Side-chain replacements in a minibinder against 7,8-dihydroneopterin aldolase

The starting design was a helical minibinder of 69 residues, modelled against 7,8-dihydroneopterin aldolase from Bacteroidota.

Starting design: QLLEIKIRYYSKNGYTIAQALDNLEFGLRSAEEEAARSGSEDLAADVEALRRIVAYFQRLYRQEQRRQQ

Target: METKIPIGIIELEEMEFYAYHGCFKEENVVGNRFLANIAIKTDMGRPMQTDKIEDALNYVKVYELVRTEMQQTSNLLEHVTARIIDSLYRHFPEIQWCRVKVSKMNPPMGGQMKRVSVTLER

Co-folded model of the target and the binder:
Amino acid sequence: METKIPIGIIELEEMEFYAYHGCFKEENVVGNRFLANIAIKTDMGRPMQTDKIEDALNYVKVYELVRTEMQQTSNLLEHVTARIIDSLYRHFPEIQWCRVKVSKMNPPMGGQMKRVSVTLER
Amino acid sequence: QLLEIKIRYYSKNGYTIAQALDNLEFGLRSAEEEAARSGSEDLAADVEALRRIVAYFQRLYRQEQRRQQ
């Protein structure tokens, strides 16, 4: 029997947060809606065969790590995004690739912008 | 005071009343979930203050709708 290494993608999409990230003092008081989107590549061979939750990447834990970082105010989207991707690799060193995108909705630009986002991948 | 800060913020940054209200209602729901999760009386008081702010913006929204008719 031939077996291939099953690298798959787990996505946590449109995780919503009310948070206070921003460089302007009023942003840190008023707050904004933020979205986080994560894609993770990992070896899925074991959970595909065993059907056991303990063999799979725990996406509930992933969500909680994101929530923890989003609750800590940063000035820059780059900074909170970096904290998230660093936390994910610290807790799941088996991840082969990860992309984290943090979006600030309706940013205070004085203009008509739906969102601004920072994406980091490693 | 917090209400005045929010009014200035949304006005200064070009938000419509509808956009400001959408953001505030989401923020209120988020605060309610956190208060329920923690059981904190301090958070419950913050939620109540935020409810009054949301009600103020809801009233502004209704006034704007009347002017547009």

Every structure and every verdict on binding here came from computation, not from experiment.

The binder met the target through two helices and the loop between them. On helix 1, K6, Y9 and Y10 gathered around target V30, Y9 and N13 touched target P108, and K12 formed a salt bridge with target E26. Loop residue Y15 lay against target N106. On helix 2, N23 hydrogen-bonded to the backbone of target R33, F26 rested on target strand residues including Y18, and R37 sat near the like-charged target R67. Below, residues belong to the binder unless marked as the target's.

1. The first candidate was K6I/G27F. K6 had leaned on target V30, while G27 on helix 2 had only grazed target Y18. The pair made a poorer predicted binder, and the starting design remained the current lead. F27 reached target Y18 and Y20, and N23 added contact with target R33, but I6 nearly lost touch with target V30. The shorter, branched isoleucine may have fitted badly, though neither replacement was tested alone.

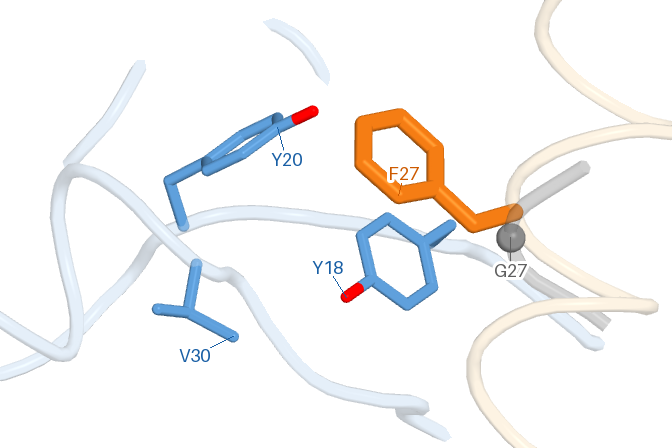
G27F beside target Y18, Y20 and V30, with the old side chain in gray, the new one in orange and target residues in blue. These views use one predicted model apiece and draw its polar contacts as dashes; a bond that most other predictions lack is treated as absent in the text.

2. Q1N shortened the first residue of the chain, which had no lasting contact with the target. Predicted binding was essentially unchanged, and the replacement was not kept. N1 also stayed off the target, and a new contact between N23 and target Y18 brought no evident benefit.

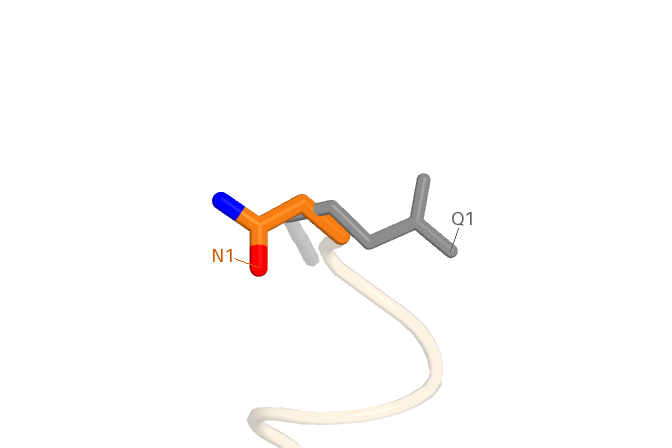
Q1N, with no target residue near enough to be drawn.

3. Y10K put a flexible, charged side chain on helix 1 where a tyrosine had lain against target V30. The result was a large predicted loss. The candidate could not be placed reliably on the target, so its contacts could not be read. A plausible reason is that the valine needed the broad nonpolar cover of a ring.

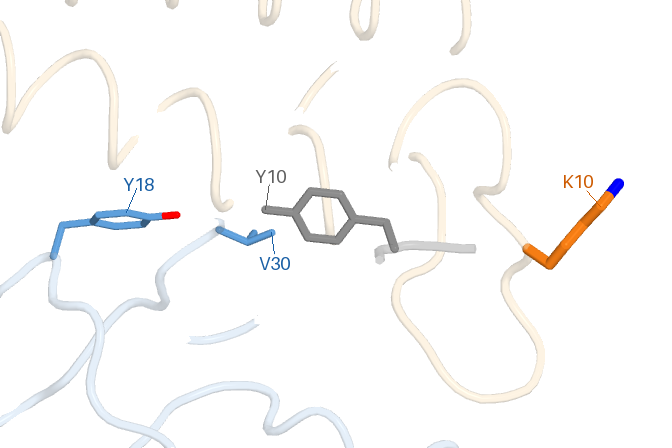
Y10K laid onto the earlier design's pose, with target Y18 and V30.

4. Y9L exchanged the neighbouring tyrosine, which touched target E26, V30 and P108, for an aliphatic residue. This candidate was a far poorer predicted binder. No trustworthy bound arrangement emerged. Hydrophobicity alone was apparently insufficient, perhaps because leucine lacks the reach and flat face needed to span these residues.

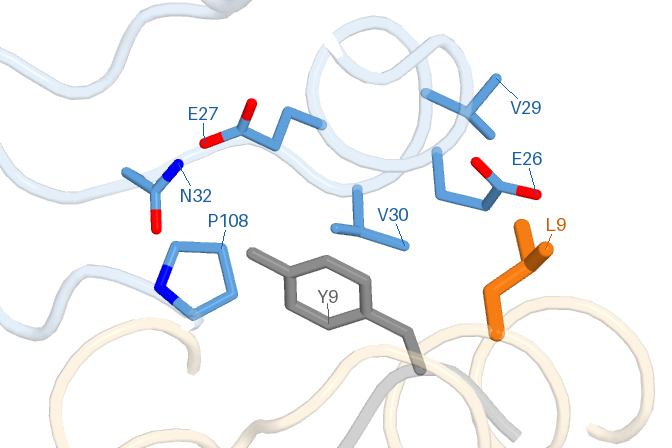
Y9L among target E26, V30, N32 and P108.

5. Y9R placed arginine at the same site, in place of the ring lying between target E26, V30 and P108. A large predicted loss followed, leaving the current lead as it was. The binder's position was again uncertain. Arginine is long and could in principle pair with target E26, so its failure alongside leucine suggested a need for aromatic shape.

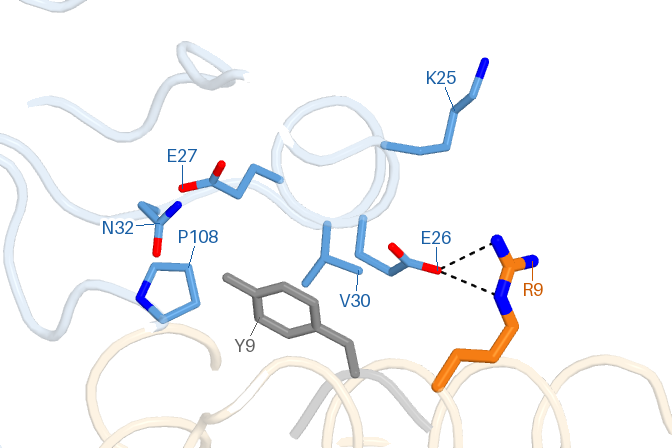
Y9R with target K25, E26, E27, V30 and P108.

6. F26Q/R37Q introduced two glutamines on helix 2. F26 had covered target E16, F17, Y18 and R33, and R37 had touched target R67. The candidate was a much poorer predicted binder and was dropped. It gave no dependable model of the complex. Losing the phenyl ring probably outweighed any relief of charge repulsion, but the two effects were not separated.

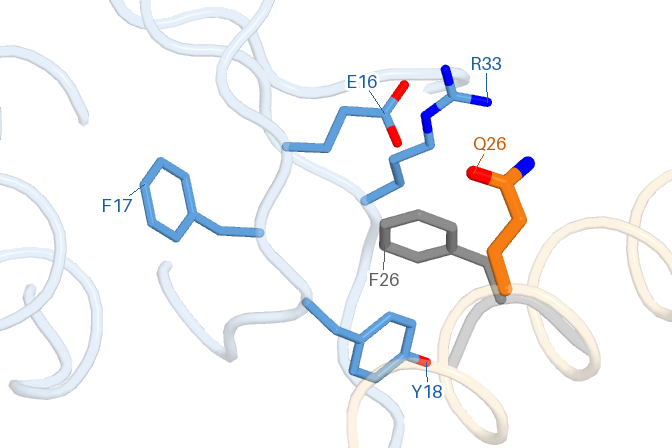
F26Q laid onto the earlier design's pose, with target E16, F17, Y18 and R33.

7. K6H replaced the helix 1 lysine that rested on target V30. It gave a predicted gain, and this candidate became the current lead. H6 touched the same valine, so the contacts alone did not explain the difference. A compact ring may cover that surface while giving up less freedom of motion than lysine.

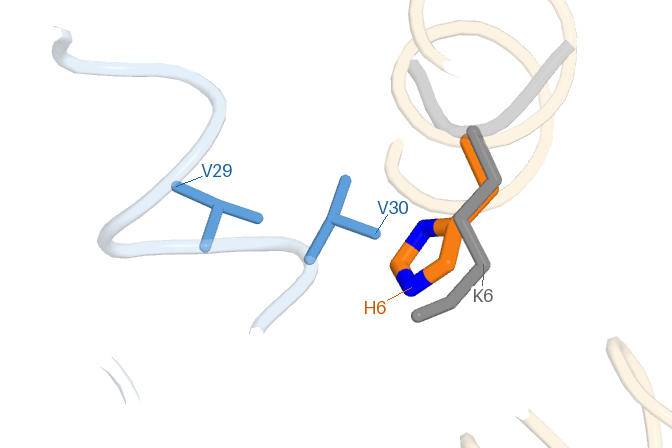
K6H next to target V29 and V30.

8. Y9F removed the hydroxyl from Y9, which in the current lead touched target E26, E27, V30 and P108 and hydrogen-bonded to target N32. The prediction hardly moved, and tyrosine stayed. F9 lost the hydrogen bond but kept the other contacts, which suggested that the ring did most of the work.

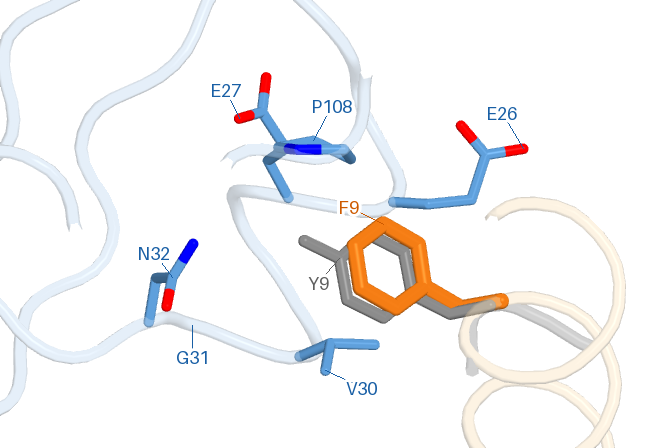
Y9F surrounded by target E26, E27, V30, N32 and P108.

9. Y9F/A45E combined the same replacement, at the ring beside target V30 and P108, with a glutamate on helix 3, where A45 had made no stable target contact. There was neither a clear predicted gain nor a loss, and the pair was set aside. F9 behaved as before, E45 did not engage the target, and N23 picked up contact with target R33. The added charge probably lay too far from the interface to matter.

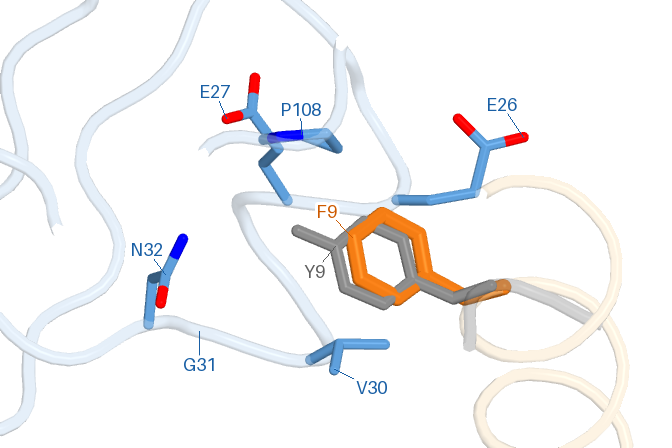
The Y9F replacement of Y9F/A45E, with target E26, V30, N32 and P108.

10. Y15N shrank the loop residue that lay against target N106 and hydrogen-bonded to its backbone. This made a poorer predicted binder, so Y15 was retained. N15 preserved the hydrogen bond but not the packing. New contacts appeared nearby, from N13 to the backbone of target G110 and from Q19 and D22 to target N106. Farther off, E34 lost a hydrogen bond to target Q71, and R37 left target R67. The binder may have shifted toward the loop without recovering what the ring had supplied.

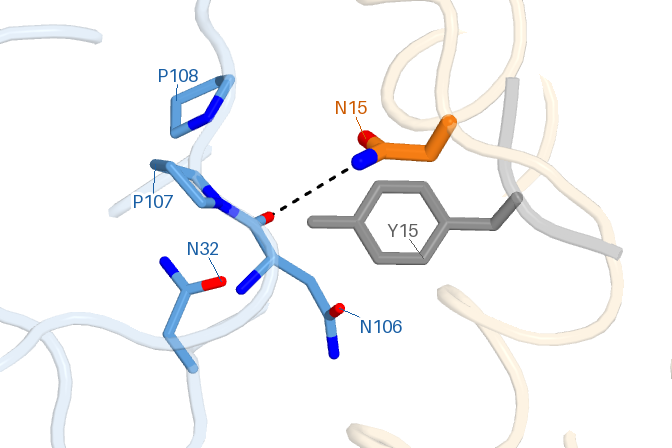
Y15N near target N32, N106, P107 and P108.

11. N23L swapped a polar side chain on helix 2, then touching target Y18, for a nonpolar one of similar size. The candidate was a better predicted binder and became the current lead, carrying K6H/N23L. L23 contacted target Y18, N32 and R33, and probably suited the aromatic ring and the nonpolar parts of the other two. The gain came even though Y9 lost its contact with target E27 and its hydrogen bond to target N32, and Y15 lost its hydrogen bond to target N106.

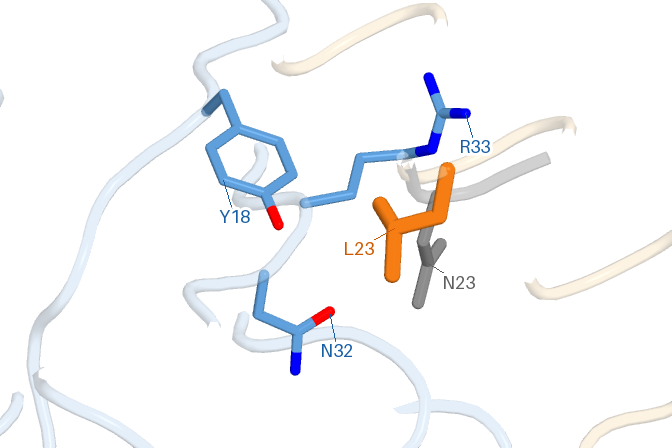
N23L against target Y18, N32 and R33.

12. Y9F was then applied to the new lead, where Y9 touched target E26, V30 and P108. Predicted binding stayed about level, and the lead kept its tyrosine. F9 made the same contacts, again implying that the hydroxyl was dispensable.

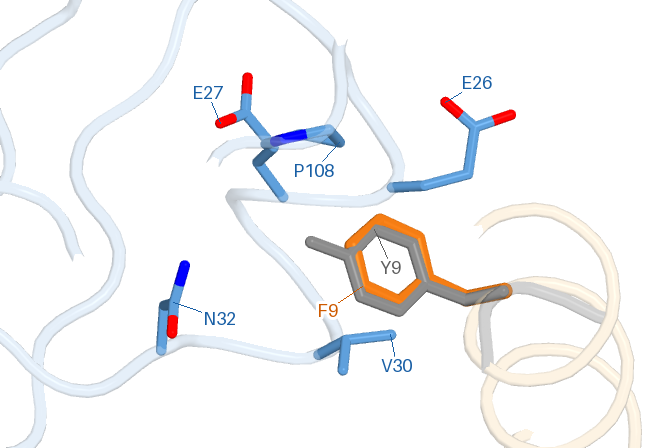
Y9F with target E26, E27, V30, N32 and P108.

13. L43A trimmed a helix 3 leucine that had no persistent contact with the target. It made no appreciable difference to the prediction, and the current lead stood. A43 was likewise out of contact, so the larger side chain appeared unnecessary for the modelled interface.

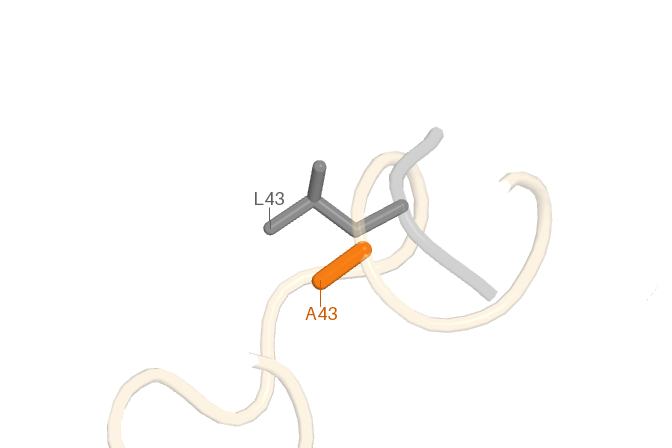
L43A, with no target residue close enough to show.

14. A44R added a long, positive side chain at the next position, where alanine had also had no regular target partner. The candidate was about as good a predicted binder as the current lead and was not adopted. R44 found no steady partner either, which probably explained the indifference.

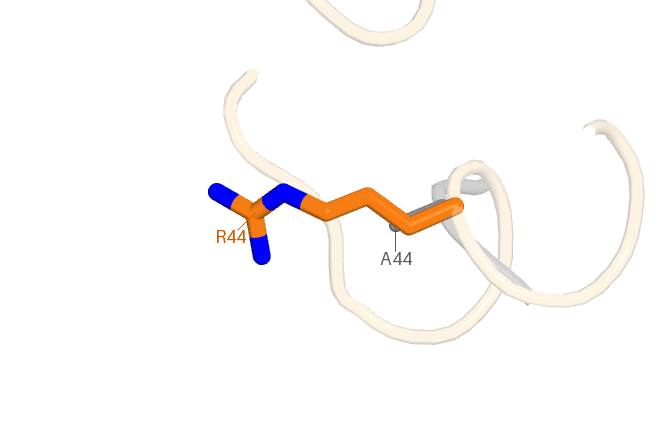
A44R, with no target residue within drawing range.

15. L43A/L50F changed two helix 3 leucines, neither in sustained contact with the target. Together they produced a predicted gain, and both joined K6H/N23L in the current lead. A43 remained off the interface, whereas F50 reached target Y18. Since L43A alone had been neutral in the same background, L50F was the likely source, presumably through added aromatic packing. A joint effect could not be excluded.

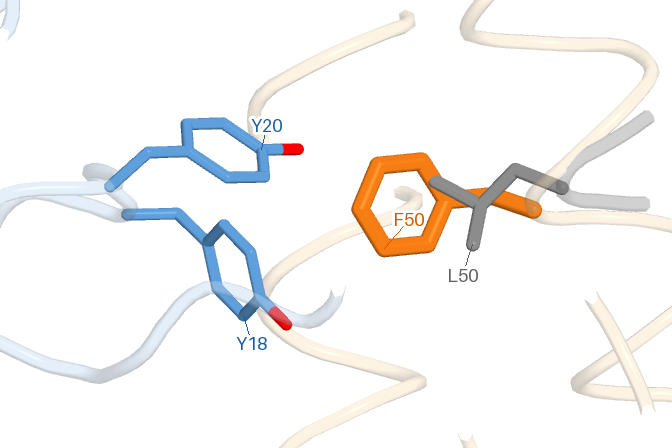
L50F beside target Y18 and Y20.

16. S30F placed a ring on helix 2 where serine had only brushed target Y18. Predicted binding was much the same, and S30 stayed. F30 did settle against target F17 and Y18, so the contacts did not account for the flat result. With L23, F26 and F50 already around target Y18, there may have been little left to gain.

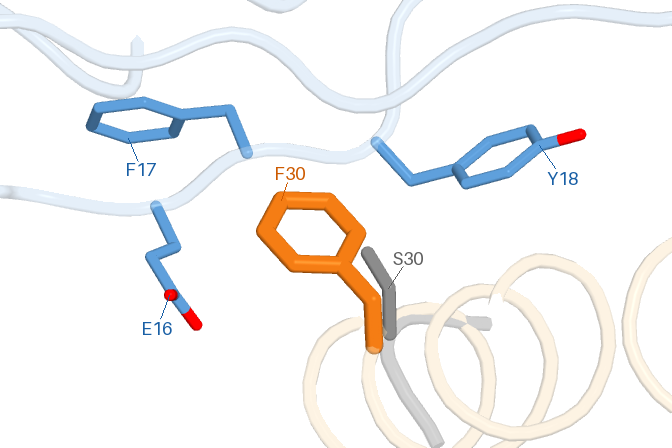
S30F near target E16, F17 and Y18.

The best design overall was candidate 15, K6H/N23L/L43A/L50F. It was a far better predicted binder than the starting design, and its interface was modelled with confidence.

Final design: QLLEIHIRYYSKNGYTIAQALDLLEFGLRSAEEEAARSGSEDAAADVEAFRRIVAYFQRLYRQEQRRQQ

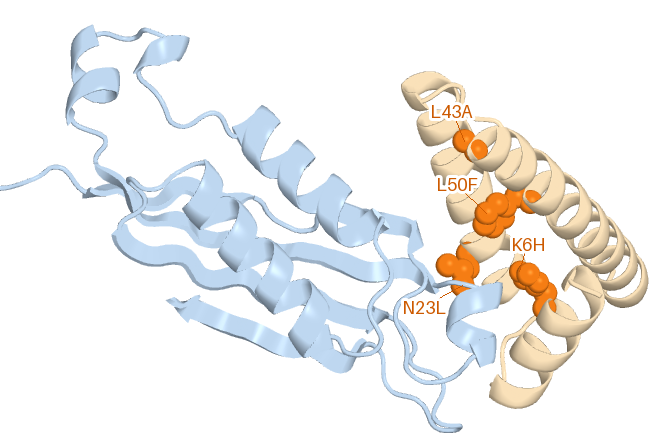
The whole final complex, with the target in pale blue, the binder in pale orange and the side chains that differ from the start as orange spheres.

The predictions favored close, largely nonpolar packing on two patches of this target. The first, around target V30 and P108, was covered by binder positions 6, 9 and 10. Histidine was preferred to lysine at 6, and tyrosine was strongly preferred to lysine at 10. Position 9 called for an aromatic ring, with tyrosine and phenylalanine serving about equally. Beside this patch, tyrosine at 15 did better against target N106 than an asparagine that kept only the hydrogen bond.

The second patch centred on target Y18 and R33. Here the predictions favored leucine at binder position 23 and, judging from paired replacements, phenylalanine at 26 and 50. Polar links from D22 to target R33 and from E34 to target Q71 accompanied this packing in the final model, though neither was tested directly.

The main thing to avoid, by these predictions, was trading an interface ring for a smaller or charged side chain. Extra rings near target Y18 did not always help: S30F was neutral, and G27F paired with K6I was a predicted loss. Replacements that stayed out of contact, at binder positions 1, 43, 44 and 45, showed no predicted benefit of their own.